# Designing a minibinder against beetle thioredoxin

The target is thioredoxin, a small redox protein, from the beetle Callosobruchus maculatus.

Target sequence: MVTPVKGKEELESHLRSAGKKLVVVEFYASWCHTCQKMGQKFEEVKNEFPDVIFLKVDVDENVELSQEYEITNMPTYILFKRNEVVGSFTGNKVETLSKLITQKLLGQN

The site combines loop residues W31, C32 and I71 to M74 with helical residues H33, T34, V59, D60, V63, S66 and Q67. It offers nonpolar surface, polar side chains and exposed backbone.

Starting binder, 63 residues: NEAVMAGMSPDEKHQYIWQQYMKKLKELKKEIKARGAGNASDADKEKFRREYEEYKERVKAIN

Predicted complex (target, then binder):
Amino acid sequence: MVTPVKGKEELESHLRSAGKKLVVVEFYASWCHTCQKMGQKFEEVKNEFPDVIFLKVDVDENVELSQEYEITNMPTYILFKRNEVVGSFTGNKVETLSKLITQKLLGQN
Amino acid sequence: NEAVMAGMSPDEKHQYIWQQYMKKLKELKKEIKARGAGNASDADKEKFRREYEEYKERVKAIN
């Protein structure tokens, strides 16, 4: 199950503890129907990439994070490697997300 | 903005209101940065709080 994050300090703790592992953060809203459908697919993606860390952030509960990463549309996925943003994806095509994850695991930026 | 939201579903209205809220926060941050201090004043912090309260009120008005 994808781990929910509450606040900037908790996100930073996850990023620090990840070491060199890729971290994928889903920004979502409970009122967003597309987010609900993609959230189910996101759980399946997690199972396909066991060495990747998957987190989720509710934008209404995390306004500071939402502003920092300029989240204006949901769902948005931010990918981190070594505490730095290496990619992002906004939309509802799970295949595009999986492809991006694969690219970042292979070291393509 | 009422004209833009005409015909939108409640979810689409909420998305639009969220986007407007994020835009307002971005403008406020830009204003703070332009002053060269890098720090939010107490007045700036109150503006952030007021924007959040207005966002919540606009969401409540979705029907």

The binder initially meets the target mainly through its first helix, with Y55 contributing from the second. All structures and binding changes here come from a computer model's assessment of predicted interfaces, and none is measured. Each step mutates the parent, meaning the best design up to that point. Mutations always refer to binder residues.

## Step 1: K29→M

What happens when methionine replaces this lysine in the first helix? Predicted affinity is essentially unchanged, so the parent stays.

K29 rests against target Q67. Methionine, similarly long but uncharged, only grazes that residue, and binder L25 loses its own contact with it. These contacts seem to contribute little.

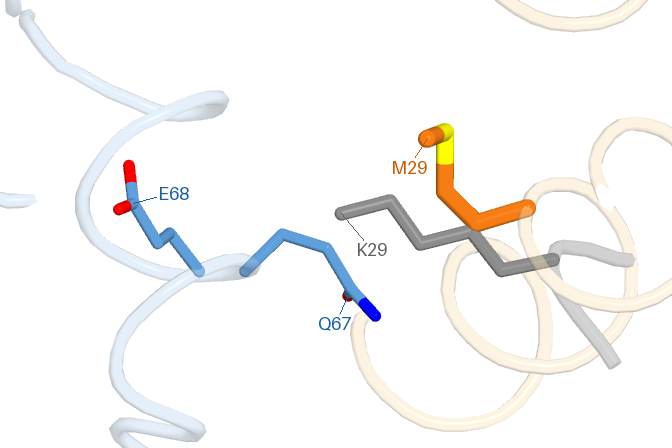
K29→M beside target Q67 and E68, with the old side chain in gray, the new one in orange and target residues in blue. Each close-up shows one of several predicted models, with close polar atoms joined by dashes; the text follows the consensus of the predictions, so the two can differ.

## Step 2: K29→Q

How does glutamine fare at the same position? It too is predicted to leave binding much as it is, and is not adopted.

Like methionine, it makes only glancing contact with target Q67. Since polar and nonpolar replacements are both tolerated, the lysine's charge appears dispensable.

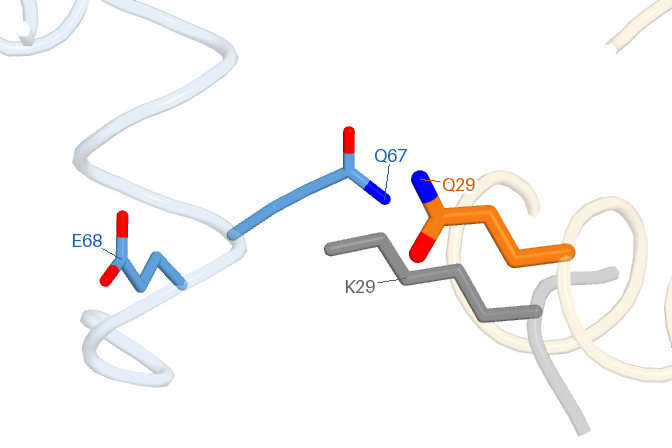
K29→Q with target Q67 and E68.

## Step 3: H14→F + L25→Q + Y55→F

What follows from two mutations in the first helix and one in the second? The set is predicted to destabilize the complex greatly and is discarded.

F14 still lies against target W31 but lacks the histidine's hydrogen bond to it. F55, missing the tyrosine hydroxyl, gives up a hydrogen bond to target D60 and leans on W31. Q25 only brushes target V63 and Q67, where leucine sat against Q67. Binder D11 gains contacts with target H33 and T34, while binder Q15 loses its hold on W31, T72 and N73. The lost hydrogen bonds are a plausible cause, though no single mutation can be blamed.

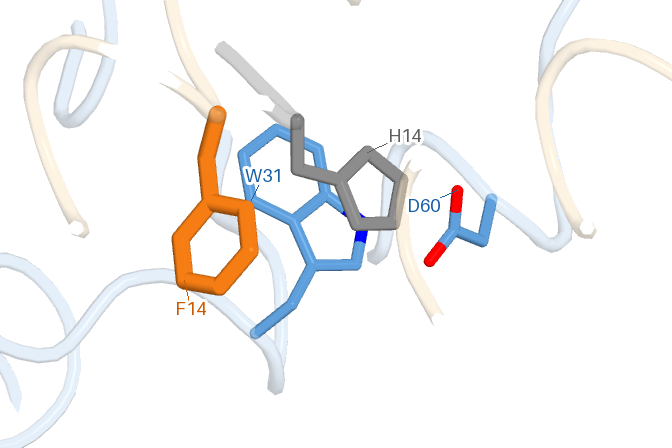
H14→F with target W31 and D60.

## Step 4: Y21→L + K24→P + E51→A

How does the binder respond to these changes across both helices? Predicted affinity falls, and the parent is retained.

Y21 covers target V63, which the smaller leucine scarcely reaches. Positions 24 and 51 have no lasting target contact before or after, but proline lacks a backbone NH and can disrupt a helix. Binder F48 and Y52 now meet V63, and K29 bonds to the backbone of target E68, suggesting a shifted fit. Either the smaller side chain or the proline could be responsible.

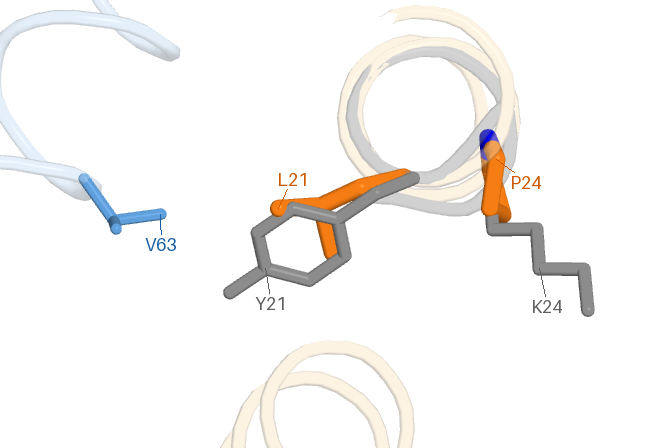
Y21→L and K24→P with target V63.

## Step 5: W18→F

What does exchanging one aromatic residue for another do in the first helix? Predicted affinity decreases sharply, so tryptophan stays.

W18 touches target W31, V59, S66, T72 and M74, and hydrogen-bonds to the backbone of I71. Phenylalanine keeps W31, V59 and M74 but loses the rest. This single mutation suggests that the spot needs the breadth of the indole ring, its NH donor, or both.

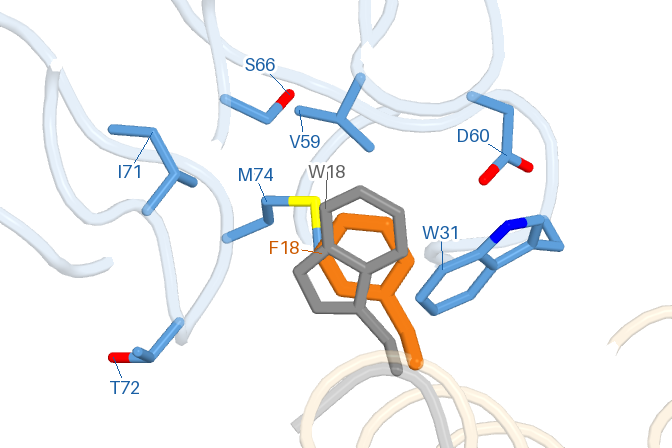
W18→F with target W31, V59, D60, S66, I71, T72 and M74.

## Step 6: A6→K + Q15→Y + N63→Q

What comes of mutating a first-helix position together with two loop positions? The combination is predicted to improve binding and becomes the new parent.

Q15 touches target W31 and hydrogen-bonds to N73 and the T72 backbone. Tyrosine instead spreads over W31, C32 and M74 and bonds to the M74 backbone, a sensible match for nonpolar surface bordered by exposed backbone. Binder positions 6 and 63 make no persistent contact in this comparison.

Elsewhere, binder D11 meets target W31, H14 bonds to target D60, and M22 reaches target E70. Binder W18 loses contact with target T72 and M74, and Q19 loses its bond to the T72 backbone. Tyrosine makes the most visible difference, but its share of the gain is not isolated.

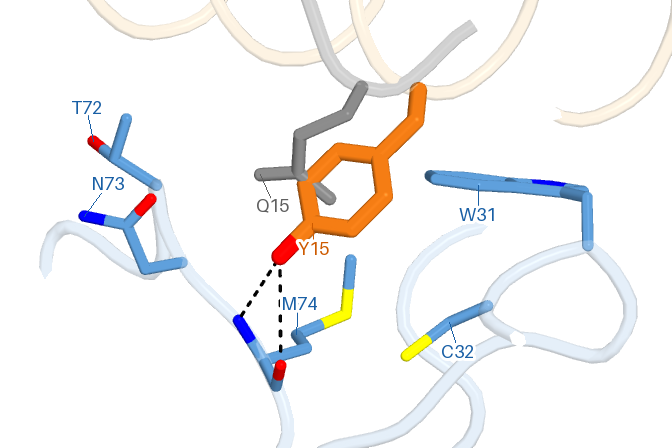
Q15→Y with target W31, C32, T72, N73 and M74.

## Step 7: H14→G

What is the effect of removing this first-helix side chain? Predicted affinity rises, and the glycine variant takes over as parent.

H14 lies against target W31 and hydrogen-bonds to both W31 and D60, whereas glycine hardly meets W31. Binder D11 moves from W31 to target C32 and H33, bonding to the H33 backbone. Binder W18 loses contact with W31, and M22 with target E70.

Glycine usually weakens helices, so the gain may come from freeing space for the binder to settle differently. That would fit the poor result with bulky F14 in step 3, although other mutations accompanied it.

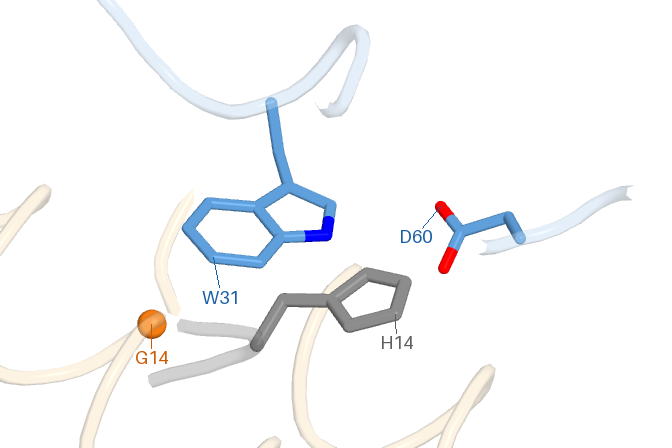
H14→G with target W31 and D60.

## Step 8: R50→K

Does swapping basic residues in the second helix matter? Predicted affinity holds steady, and the parent is kept.

Neither residue engages the target consistently, and the charge is conserved. Binder D11 gains a hydrogen bond to target H33, without evident benefit.

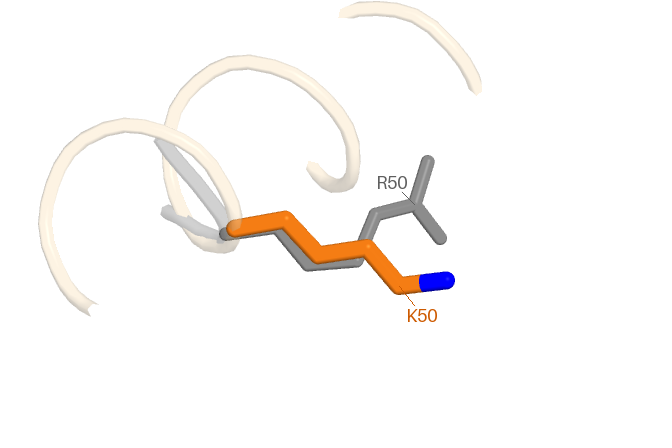
R50→K, with no target residue near enough to be drawn.

## Step 9: Y55→H

How does histidine compare with tyrosine at this second-helix position? It is predicted to impair binding severely and is rejected.

In the parent, Y55 sits against target D60 and hydrogen-bonds to both D60 and W31. The shorter histidine retains only the bond to D60. Binder I62 gains contact with W31, but D11 loses its bonds to target T34, and Y15 leaves target C32.

With F55 in step 3, this suggests that tyrosine's reach and hydroxyl both matter, perhaps by positioning the rest of the interface.

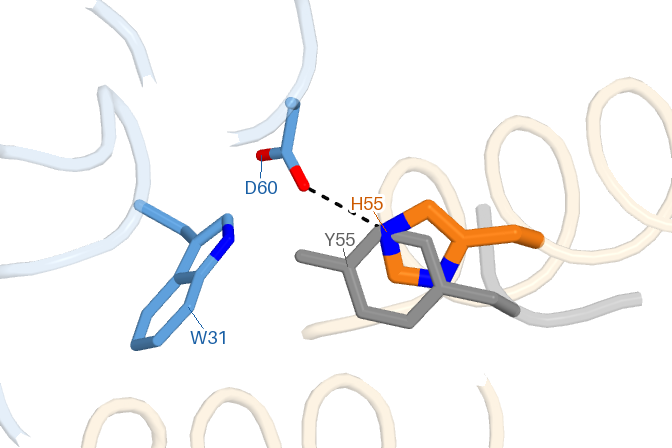
Y55→H with target W31 and D60.

## Step 10: V4→A + L25→V + Y52→F

What results from trimming side chains in a loop and in both helices? No appreciable change in affinity is predicted, so the parent stands.

Position 4 stays clear of the target. V25 is in weaker contact with target Q67 than leucine is. Y52 bonds to the backbone of target D60 and covers V63, while F52 only skims them. Binder M22 gains a backbone hydrogen bond to Q67. Either the losses are minor or that bond offsets them.

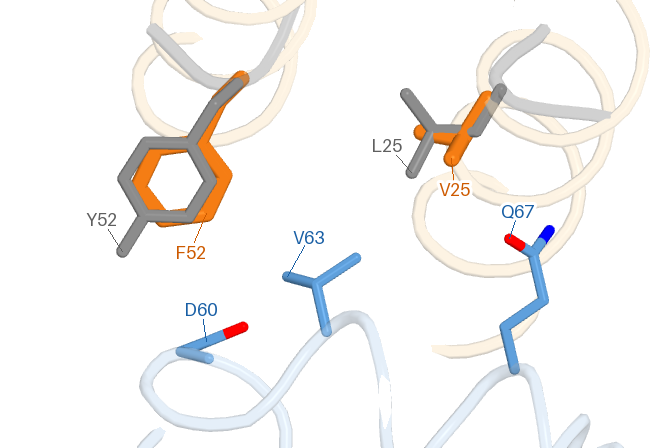
Y52→F and L25→V with target D60, V63 and Q67.

## Step 11: Y52→F

What does this mutation do alone? It is predicted to neither stabilize nor destabilize the complex appreciably, and is not retained.

The ring stays against target V63, but the bond to the D60 backbone disappears, as does binder K56's salt bridge with D60. Both seem expendable. Similar-looking hydrogen bonds can differ greatly in value, which is why single mutations are informative.

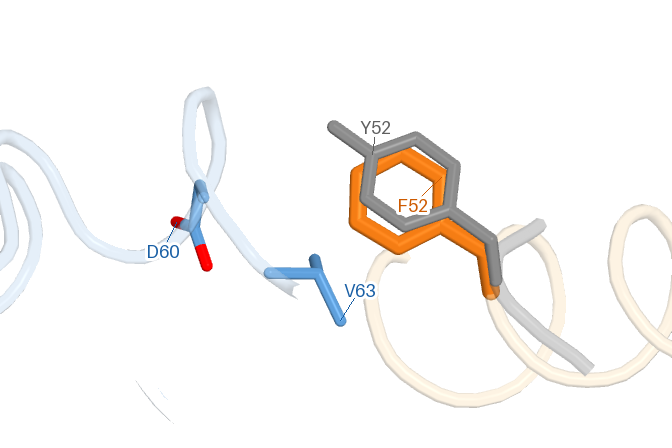
Y52→F with target D60 and V63.

## Step 12: Q19→N + K26→E + K56→Q

What about shortening an amide, reversing one charge and removing another? Predicted affinity stays level, leaving the parent in place.

The parent's Q19 again bonds to the target T72 backbone, as well as to N73. Asparagine keeps its hold on T72 but loses N73. Position 26 only grazes target Q67 with either charge, and Q56 cannot form the lysine's salt bridge with target D60. Binder D11 gains a bond to target H33, and W18 regains target W31. As in step 11, the salt bridge appears optional.

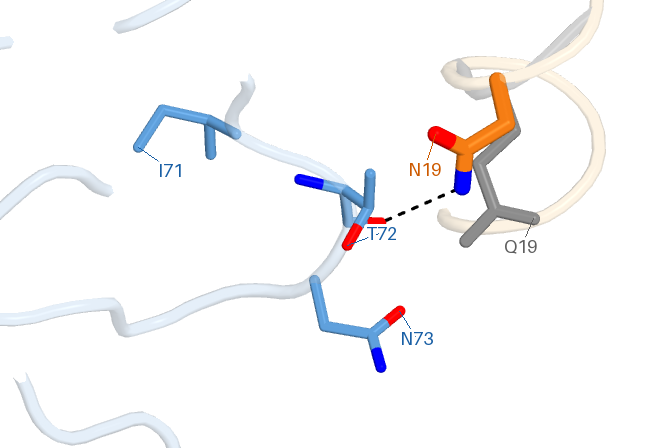
Q19→N with target I71, T72 and N73.

## Step 13: A3→E

What does a negative charge do in the N-terminal loop? The predicted effect on binding is negligible, and alanine remains.

Neither side chain makes lasting contact with the target, so the charge probably faces solvent.

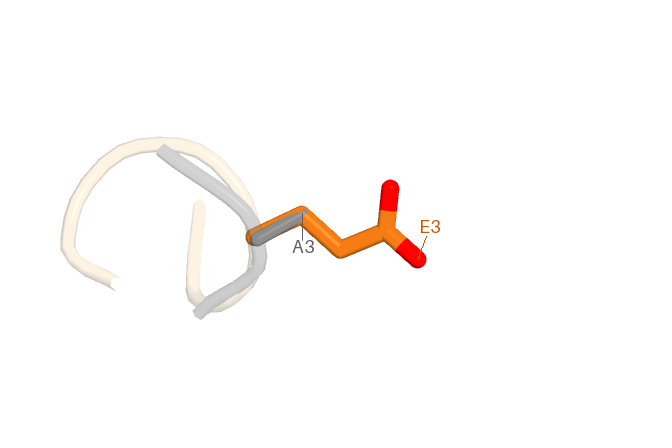
A3→E, with no target residue within drawing range.

## Step 14: D11→K + K29→I + Q63→E

How do two first-helix mutations and a C-terminal one play out? They are predicted to diminish binding drastically and are dropped.

The model cannot place this variant reliably, so its contacts are unknown. In the parent, D11 nestles against target C32 and H33 and hydrogen-bonds to T34 and the backbone of H33 and T34. Binder K29 bonds to target Q67, and binder Q63 touches target W31.

A carboxylate suits backbone NH groups at the start of a helix, whereas lysine is longer, positive and unable to accept those bonds. Since position 29 tolerates other changes, D11→K is the leading suspect, though the other two mutations are not cleared.

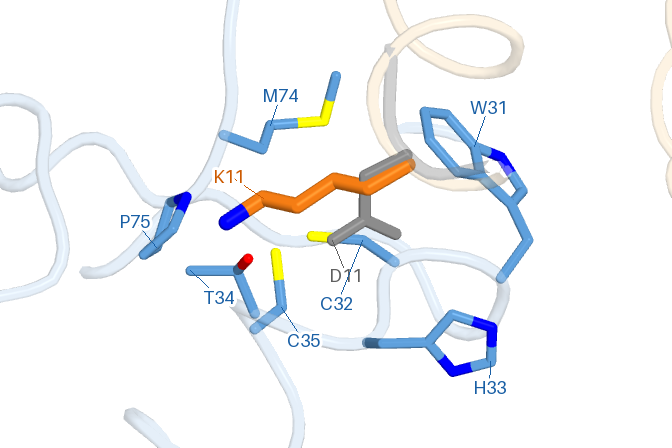
D11→K, with the variant overlaid on the parent's pose, beside target W31, C32, H33, T34, C35, M74 and P75.

## Step 15: Y15→N + L25→V + E27→Q

What is the result of these three first-helix mutations? Predicted affinity is comparable to that of the parent, which stays.

Asparagine loses tyrosine's contacts with target C32 and M74 but still touches W31 and N73 and bonds to the M74 backbone. V25 keeps contact with target Q67, and position 27 stays off the interface. The backbone bond shared by Y15 and N15, and absent with Q15, may matter more than the aromatic ring.

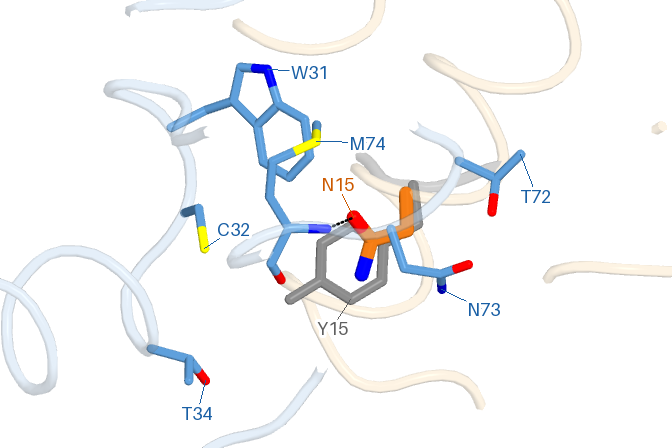
Y15→N with target W31, C32, T34, T72, N73 and M74.

## Step 16: V59→I

What does an extra carbon do at the binder's own V59, in the second helix? Predicted affinity neither increases nor decreases noticeably, and valine is kept.

Both branched, nonpolar side chains rest against target W31. Binder K56 again loses its salt bridge with target D60 at no apparent cost.

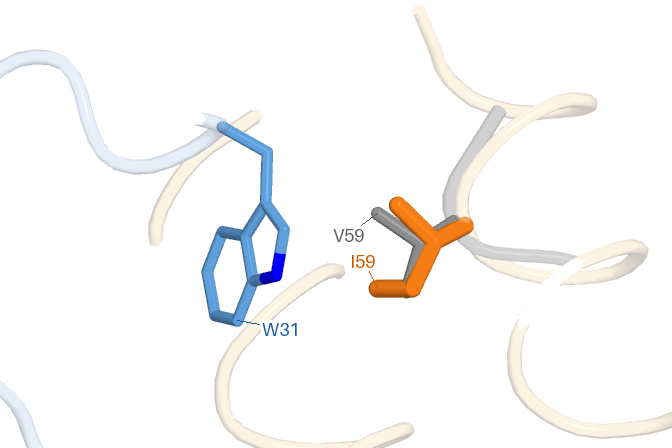
Binder V59→I with target W31.

## The resulting design

The best design comes from step 7 and carries A6→K + H14→G + Q15→Y + N63→Q. Its predicted affinity is far higher than the starting binder's, and its interface is modelled with confidence.

Final sequence: NEAVMKGMSPDEKGYYIWQQYMKKLKELKKEIKARGAGNASDADKEKFRREYEEYKERVKAIQ

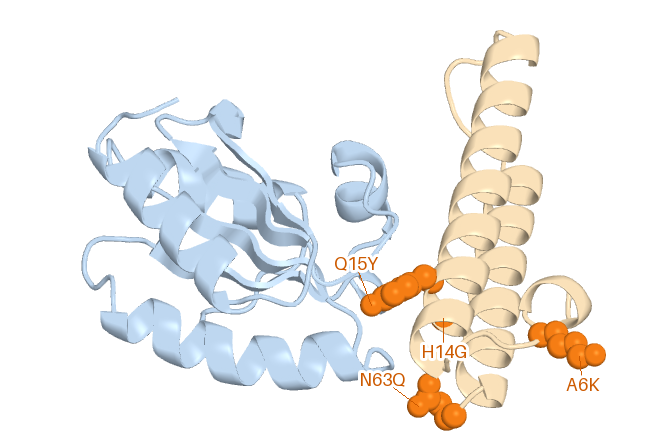
The final complex, with the target in pale blue, the binder in pale orange and side chains that differ from the start as orange spheres.

## What this target wants from a binder

The predictions most clearly favor tryptophan at binder position 18, spanning target V59, S66, T72 and M74 and bonding to the I71 backbone, and tyrosine at 55, linking target W31 and D60. They also favor glycine over histidine at 14.

With less certainty, because the evidence comes from combined mutations, they favor aspartate at binder position 11 against target H33 and T34, a side chain at 15 that bonds to the target M74 backbone, and tyrosine at 21 over target V63. Binder positions 19, 25, 26, 29, 52, 56 and 59 tolerate several changes, and the mutations tried at 3 and 50, away from the interface, bring no predicted gain.

The predictions argue against replacing W18 or Y55 with smaller rings and, more tentatively, against bulk at 14, a positive charge at 11 or proline within the first helix.